# Designing a minibinder against a hemerythrin-like protein

The target was a hemerythrin-like metal-binding domain-containing protein from Pseudomonadota.

Target sequence: MSTELFTWSDDFSVGIQEIDEQHKVLVGLLNQLHEAIRDHQGSATSREILDRLADYTRTHFTVEESLMRVTNYPDFPGHKAQHEELIRQIRELQEKLDTGKAAISFELLHFLKVWLTKHISETDKRFGSHFLGVPLAADWSPEVEAAMNSKKAWWRFW

Starting binder: DEDERREEIFVDLFAQLFALFILLKRSKSPDERKEYIEKIKETMEQLERIVEGNEELKEILKVLIRILGRLIEKVINQ

This is the structural model for those sequences.
Amino acid sequence: MSTELFTWSDDFSVGIQEIDEQHKVLVGLLNQLHEAIRDHQGSATSREILDRLADYTRTHFTVEESLMRVTNYPDFPGHKAQHEELIRQIRELQEKLDTGKAAISFELLHFLKVWLTKHISETDKRFGSHFLGVPLAADWSPEVEAAMNSKKAWWRFW
Amino acid sequence: DEDERREEIFVDLFAQLFALFILLKRSKSPDERKEYIEKIKETMEQLERIVEGNEELKEILKVLIRILGRLIEKVINQ
């Protein structure tokens, strides 16, 4: 009987259904990578799963960052910096894999699990609280506020 | 550098879309509502062109639209 590396529970919910669904996809990909290594499915299979995880991570981060911008999330720079650092680390790993200077390992899995767990539980939950409780506040993002204040600029002349 | 520019345009268009939905839902003027609807259609067409050929951006747009819909309902209802 195989035990999942990362078991999803509702305690990980950040309160935004579509974001929780993305977190579940990331958890699923991490568990697939775990199975591939544990069951000796081969380095090509493990690399393919890692690449899918990396691609989906970028998708997920872009969704979060877009929402932070339009809802004027105060800690967007700090949150984005965490995203950028993980992306950089994964890209460096992928480069080392391409040149034979690294291998996919259980240590990588542990790093990704710890990173994801902490990021969801602390950083993403803070954004989730902002999204659910503050989007009705008067302070819109610069982009949204400019569009609302410039009503006569680009759509009023039609 | 082309990818960075595409992403900046994408986010700017999404912010425009978000603002237009807010304006539409708050507007009581039939003429203003018609203008906002027309601009929403134009903005969606621009978004569709920006994401064309990029499956990652297409998925991002789909998710953002669902989330936008839920957020707008909260703003309008209370």

All structures and binding outcomes here were computed rather than measured, and may be mistaken.

1. The first design combined L23V and I67W and was predicted to bind far worse than the start. Binder L23 had rested against target K151 and W155, and binder I67 against target E18, L67 and F131. The new design could not be placed reliably on the target. Tryptophan may have been too bulky for the isoleucine's niche, though the shorter valine could also have contributed.

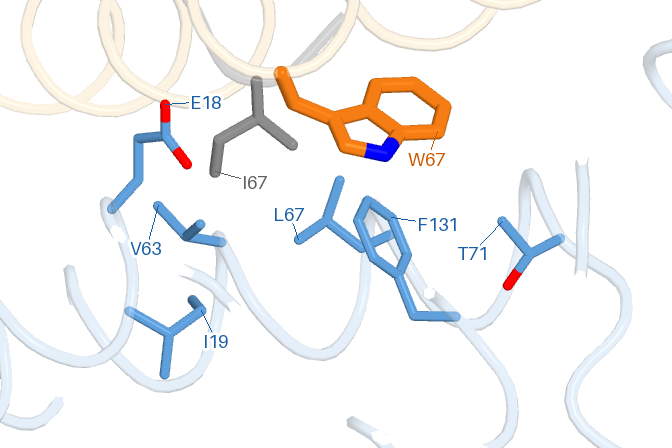
Binder I67W near target E18, L67 and F131, with the old side chain in gray, the new one in orange and target residues in blue. Only one of the repeated predictions is pictured each time, with dashes for its possible hydrogen bonds; only those that persist from model to model count as bonds in the text.

2. Together, F18K, L64N and R66T were predicted to be severely damaging. Binder F18 had lain against target V70, W140 and V144, binder L64 against target V63, S66 and L67, and binder R66 against target E18. No dependable complex emerged, plausibly because two largely hydrophobic patches now faced charged or polar side chains.

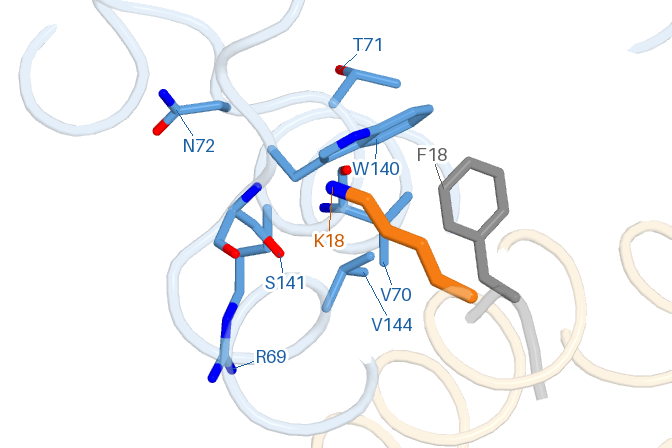
Binder F18K, overlaid on the earlier pose, near target V70, W140 and V144.

3. With R66N and K74Y, the design underperformed the start in silico. Binder N66 still touched target E18 but had no positive charge to complement it. Binder Y74 leaned on target P135, whereas the lysine had hydrogen-bonded to the backbone of target L132. Either change could have mattered, as could the lost contact between binder F18 and target V70.

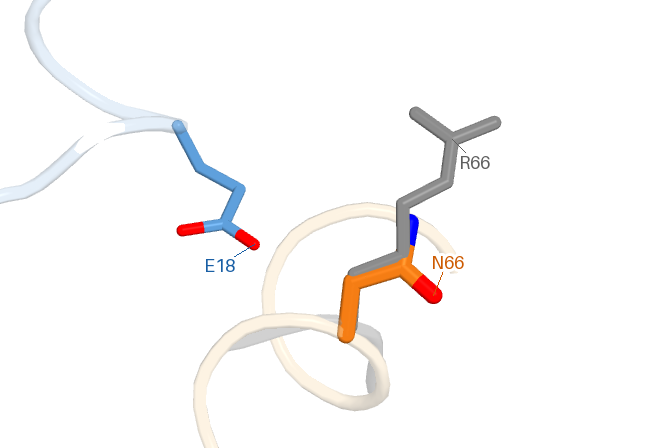
Binder R66N beside target E18.

4. L23V, I60E and R66F made the design much less likely to bind, by the model, and left its placement uncertain. Binder I60 had sat against target T59, T62 and V63, where burying a glutamate would probably be costly. The other substitutions altered the binder side chains facing target K151, W155 and E18, so the blame could not be assigned.

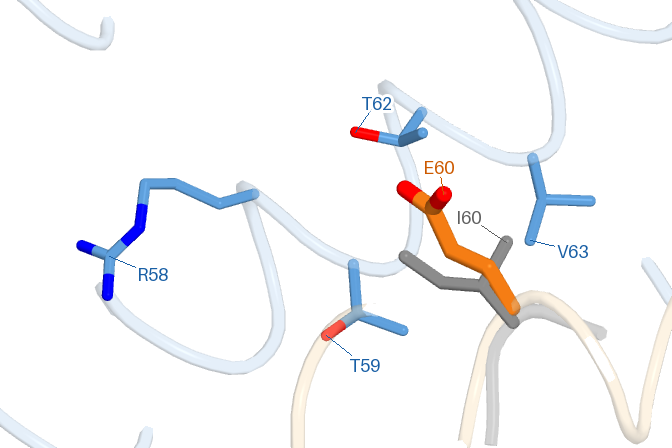
Binder I60E, overlaid on the earlier pose, near target T59, T62 and V63.

5. The pair V63I and L64I was predicted to be strongly deleterious. Binder I63 kept its contact with target V63 and reached target E18, but binder I64 only grazed target V63, S66 and L67. Binder L20 and Y36 also parted from target W155. Isoleucine branches closer to the backbone than leucine, which may have spoiled the fit at position 64.

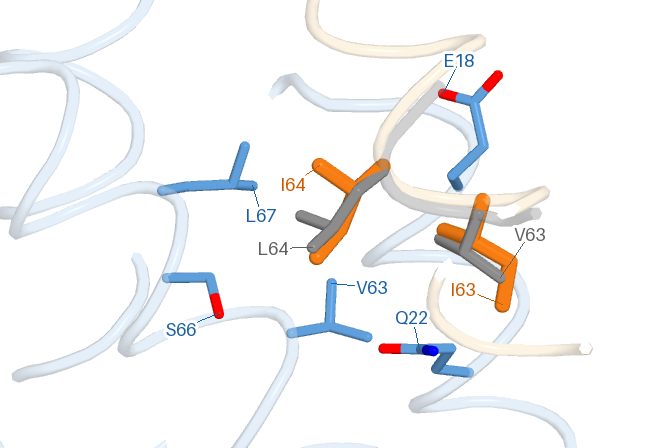
Binder L64I and V63I near target E18, V63, S66 and L67.

6. A design carrying I67H and V75K was predicted to bind far worse. Binder I67 had nestled against target E18, L67 and F131, and binder V75 against target L136. No convincing arrangement was found for the variant, perhaps because histidine and lysine were too polar for these mostly greasy surfaces.

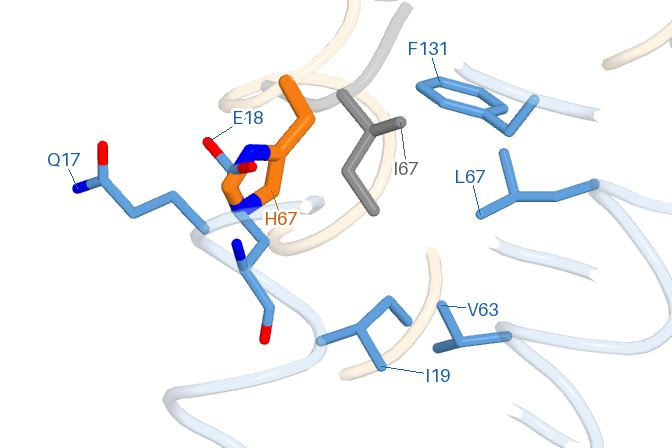
Binder I67H, overlaid on the earlier pose, near target E18, L67 and F131.

7. V11Q, A15V and V63T were jointly predicted to be advantageous. Binder Q11 stayed against target R69 and added a hydrogen bond to target S66, which a valine side chain cannot make. Binder V15 reached target V144 as well as E143, while binder T63 still met target V63. As the binder shifted, its F14 and I22 picked up target S66 and M148 respectively, and its Y36 left target W155. No single substitution could be credited, and all three were carried forward in the best design so far.

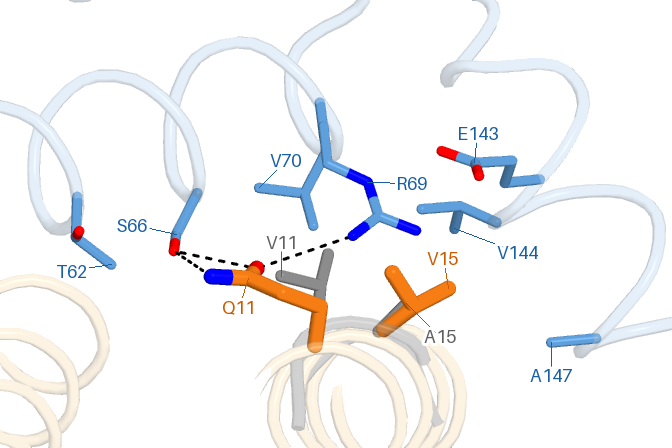
Binder A15V and V11Q near target S66, R69, E143 and V144.

8. Adding R26M and L64Y produced a design that badly underperformed in silico. Binder R26 had only brushed the target around W140, and methionine found no lasting partner. Binder Y64 hydrogen-bonded to target S66 and still touched target V63, but lost target L67 as the pose moved. The hydrogen bond may have been a poor exchange for leucine's fit.

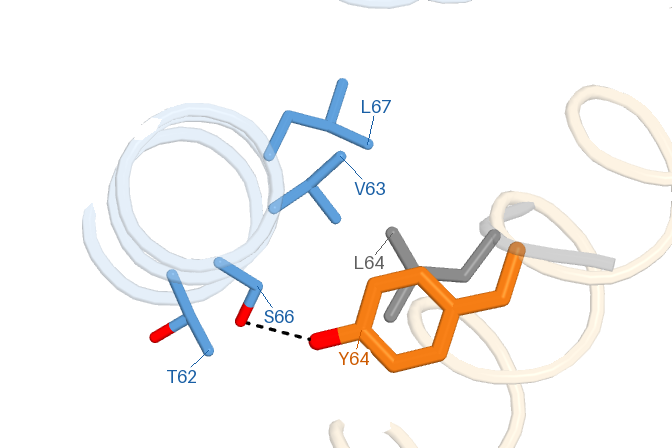
Binder L64Y near target V63, S66 and L67.

9. With Q11W and F14L, the binder was less likely to bind, by the model, than the best design so far. Binder W11 lay against target S66 without glutamine's hydrogen bond or its contact with target R69. Binder L14 lost target V70 and hardly reached S66. The binder moved and its Y36 regained target W155, apparently too little to compensate.

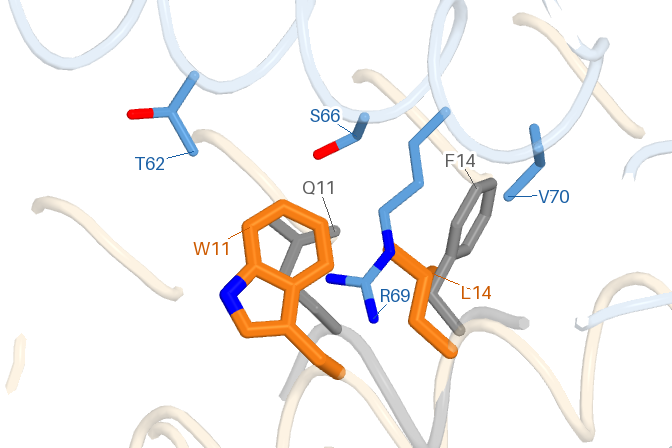
Binder Q11W and F14L near target S66, R69 and V70.

10. K39E with T63Y was predicted to be neutral. Binder K39 had skimmed target W155, whereas E39 formed a salt bridge with target K151. Binder Y63 kept target V63, added E18 and Q22, and hydrogen-bonded to target Y56. The pose shifted and further contacts formed, so the contacts did not explain the lack of gain. Neither substitution was kept.

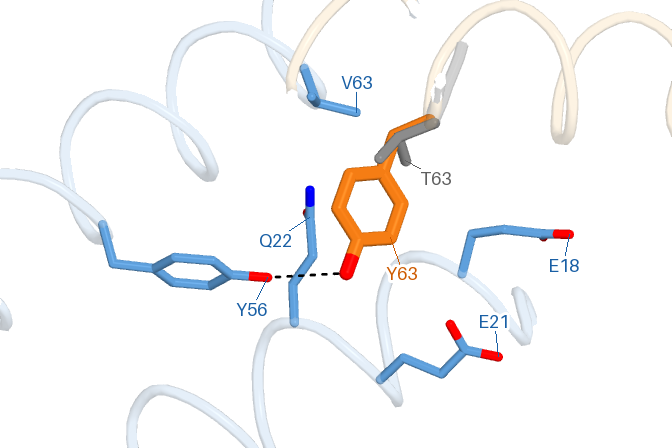
Binder T63Y near target E18, Q22, Y56 and V63.

11. T63Y returned alongside Q16F, and the design was predicted to bind about as well as the best so far. The tyrosine repeated its contacts, and binder F16 touched target A147 and F157 in addition to glutamine's partner, W154. Binder A19 slid away from target A147 and M148, possibly offsetting the gains. This pair was also set aside.

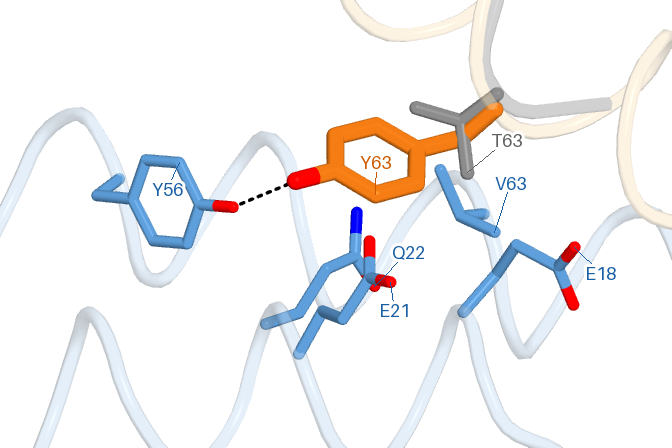
Binder T63Y with target E18, E21, Q22, Y56 and V63.

12. E7V, F18Y and I22V were predicted to be tolerated, without a gain, and were not retained. Binder position 7 remained at the fringe of target T62, and binder Y18 kept phenylalanine's partners, target V70, W140 and V144. The shorter binder V22 held target W140 but lost M148, while a shift brought binder R26 onto target W140.

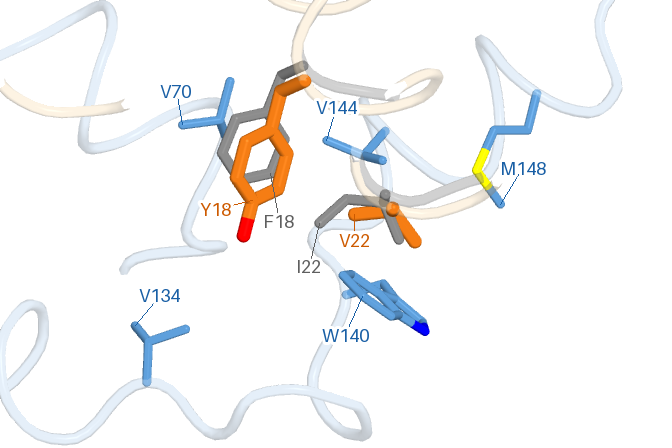
Binder F18Y and I22V near target V70, W140, V144 and M148.

13. The combination of F18L and I67T was predicted to be highly damaging. Although the pose shifted and binder F14 lost target S66, both substituted residues kept their main partners, so the contacts explained little. Smaller side chains may have filled the same sites less well, and threonine brought a hydroxyl near the hydrophobic target L67 and F131.

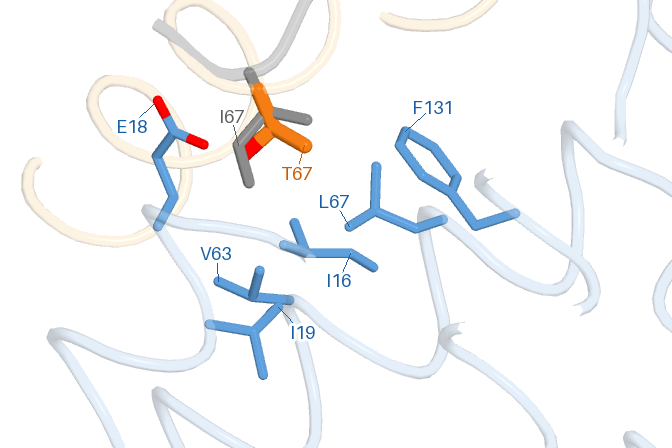
Binder I67T near target I16, E18, L67 and F131.

14. E42D and R70K gave a design predicted to bind worse. Binder D42 made a new salt bridge with target R156. Binder K70 preserved the salt bridge to target E18 but lost arginine's hydrogen bond to target Q17. The altered pose also put binder E56 near target D55, so the missing bond and like-charge repulsion were both plausible causes.

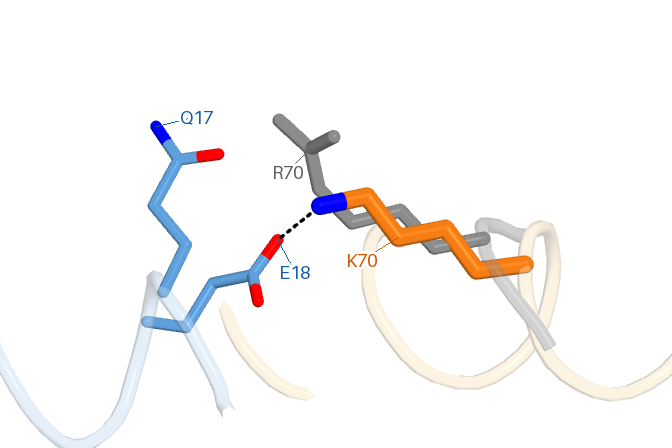
Binder R70K beside target Q17 and E18.

15. With E56M and I60V, the design outperformed the best so far in silico. Binder E56 had scarcely met target R58 and T59, while methionine settled against both. Binder V60 retained isoleucine's contacts with target T59, T62 and V63. Closer packing and the removal of a negative charge near target D55 may have helped, though neither substitution was tested alone. Both were carried forward.

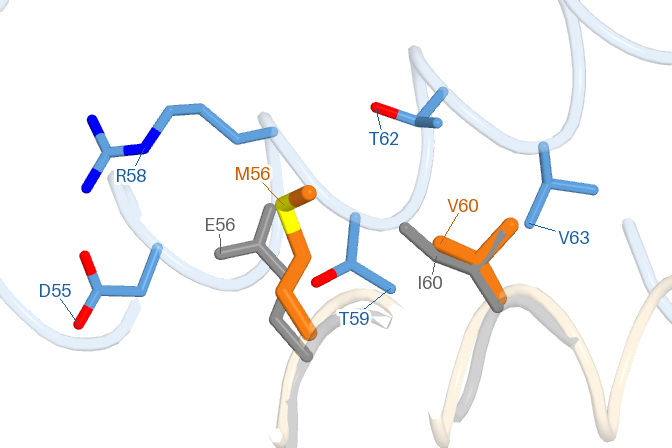
Binder I60V and E56M near target D55, R58, T59, T62 and V63.

16. L13K, Q16F and R26E left the design about as likely to bind, by the model. Binder position 13 had no stable target partner before or after, F16 loosened the contact with target W154, and E26 gave up only glancing contacts. Elsewhere, binder D12 gained a salt bridge with target R69, and binder L71 met target F131. The substitutions were dropped.

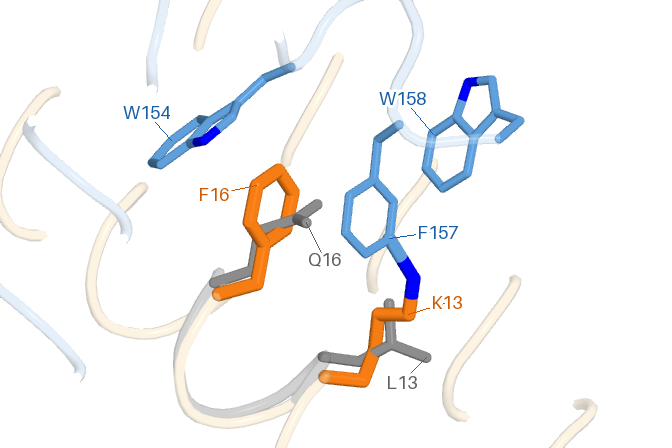
Binder Q16F and L13K with target W154, F157 and W158.

17. F18Y, A19N and E42A were predicted to be beneficial as a set, and all were kept. Binder Y18 stayed on target V70 but traded W140 and V144 for L136. Binder N19 lost alanine's faint contacts with target V144, A147 and M148, and position 42 remained unengaged. The binder repositioned, bringing its F21 onto target L136 and M148 and its L24 onto target W140, while its Q16, I22 and L23 left target W154, W140 and M148 respectively. Since design 12 had included F18Y without a gain, the benefit probably depended on the accompanying changes.

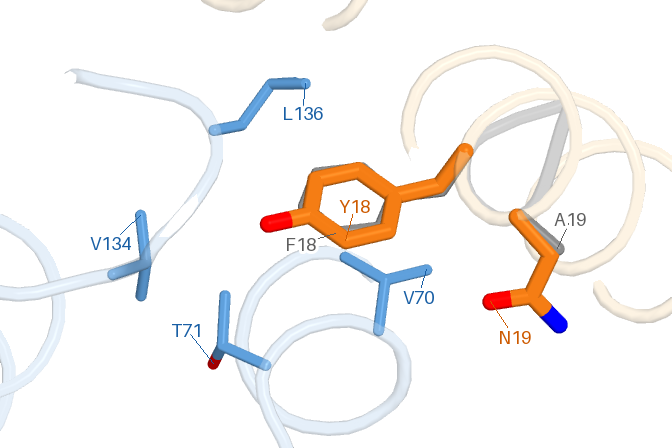
Binder F18Y and A19N with target V70, V134 and L136, the old binder overlaid on the new pose.

18. E7V, I9A and N54D were predicted to be neutral and went no further. Binder position 7 still only skirted target T62, and positions 9 and 54 made no persistent contact in either form. Binder D12 gained a salt bridge to target R69, perhaps balancing contacts lost by binder Q11 and I67.

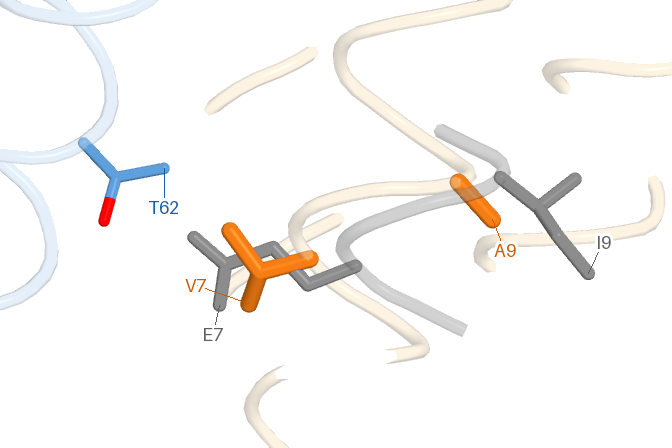
Binder E7V and I9A with target T62.

19. A design with I50L, L71K and V75A performed on a par with the best so far in silico and did not replace it. Binder L71 had touched target L136 and A137, whereas lysine stretched along target F131, V134 and L136 and hydrogen-bonded to the backbone of F131 and V134. That may have offset binder A75 losing valine's contacts with target A137 and W140. Binder position 50 stayed out of the interface as the pose shifted.

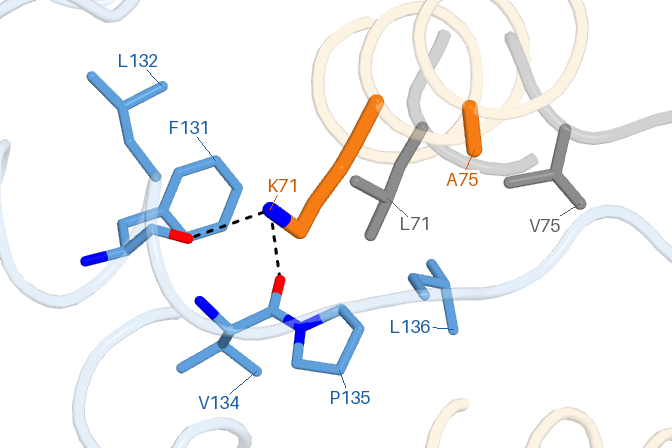
Binder L71K and V75A near target F131, V134 and L136, the old binder overlaid on the new pose.

The overall best was design 17, which was predicted to bind far better than the start and had a confidently modelled interface. It carried V11Q, A15V, F18Y, A19N, E42A, E56M, I60V and V63T.

Final binder: DEDERREEIFQDLFVQLYNLFILLKRSKSPDERKEYIEKIKATMEQLERIVEGNEMLKEVLKTLIRILGRLIEKVINQ

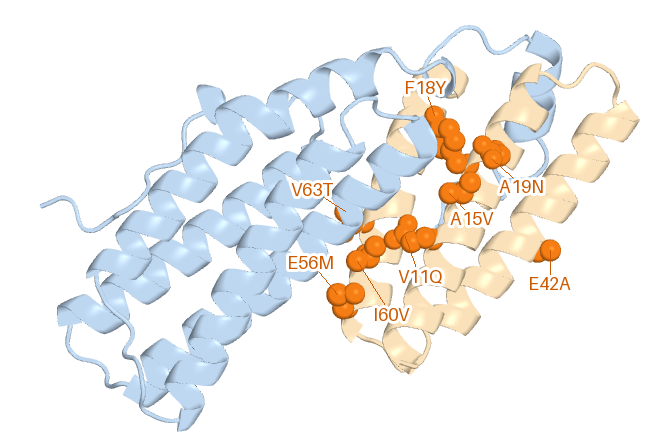
The whole final complex, with the target in pale blue, the binder in pale orange and side chains that differ from the start as orange spheres.

The predictions favored a close hydrophobic fit along the binder's third helix. Binder M56 and V60 covered the target from R58 to V63, binder L64 met target V63, S66 and L67, and binder I67 met target I16, E18, L67 and F131. Every design that replaced binder L64 or I67 was predicted to bind far worse, although each also carried another substitution. At the polar edge, the favored designs kept binder R66 and R70 facing target Q17, E18 and E21.

On the first helix, the predictions favored a hydrogen-bonding glutamine at binder position 11 for target S66 and R69, with aromatic rings at 14 and 18 and a valine at 15 around target V70. In the final pose, hydrophobic binder residues such as F21, L24, I72 and I76 covered target L136, W140, M148 and W155, though these four were never varied.

The changes to avoid, by these predictions, were charged, polar or differently shaped side chains at binder positions 64 and 67, a charge at 60, and loss of the rings at 14 and 18 or the arginines at 66 and 70. There was more freedom at binder positions 7, 16, 63 and 71, but extra contacts alone were no guarantee of better predicted binding.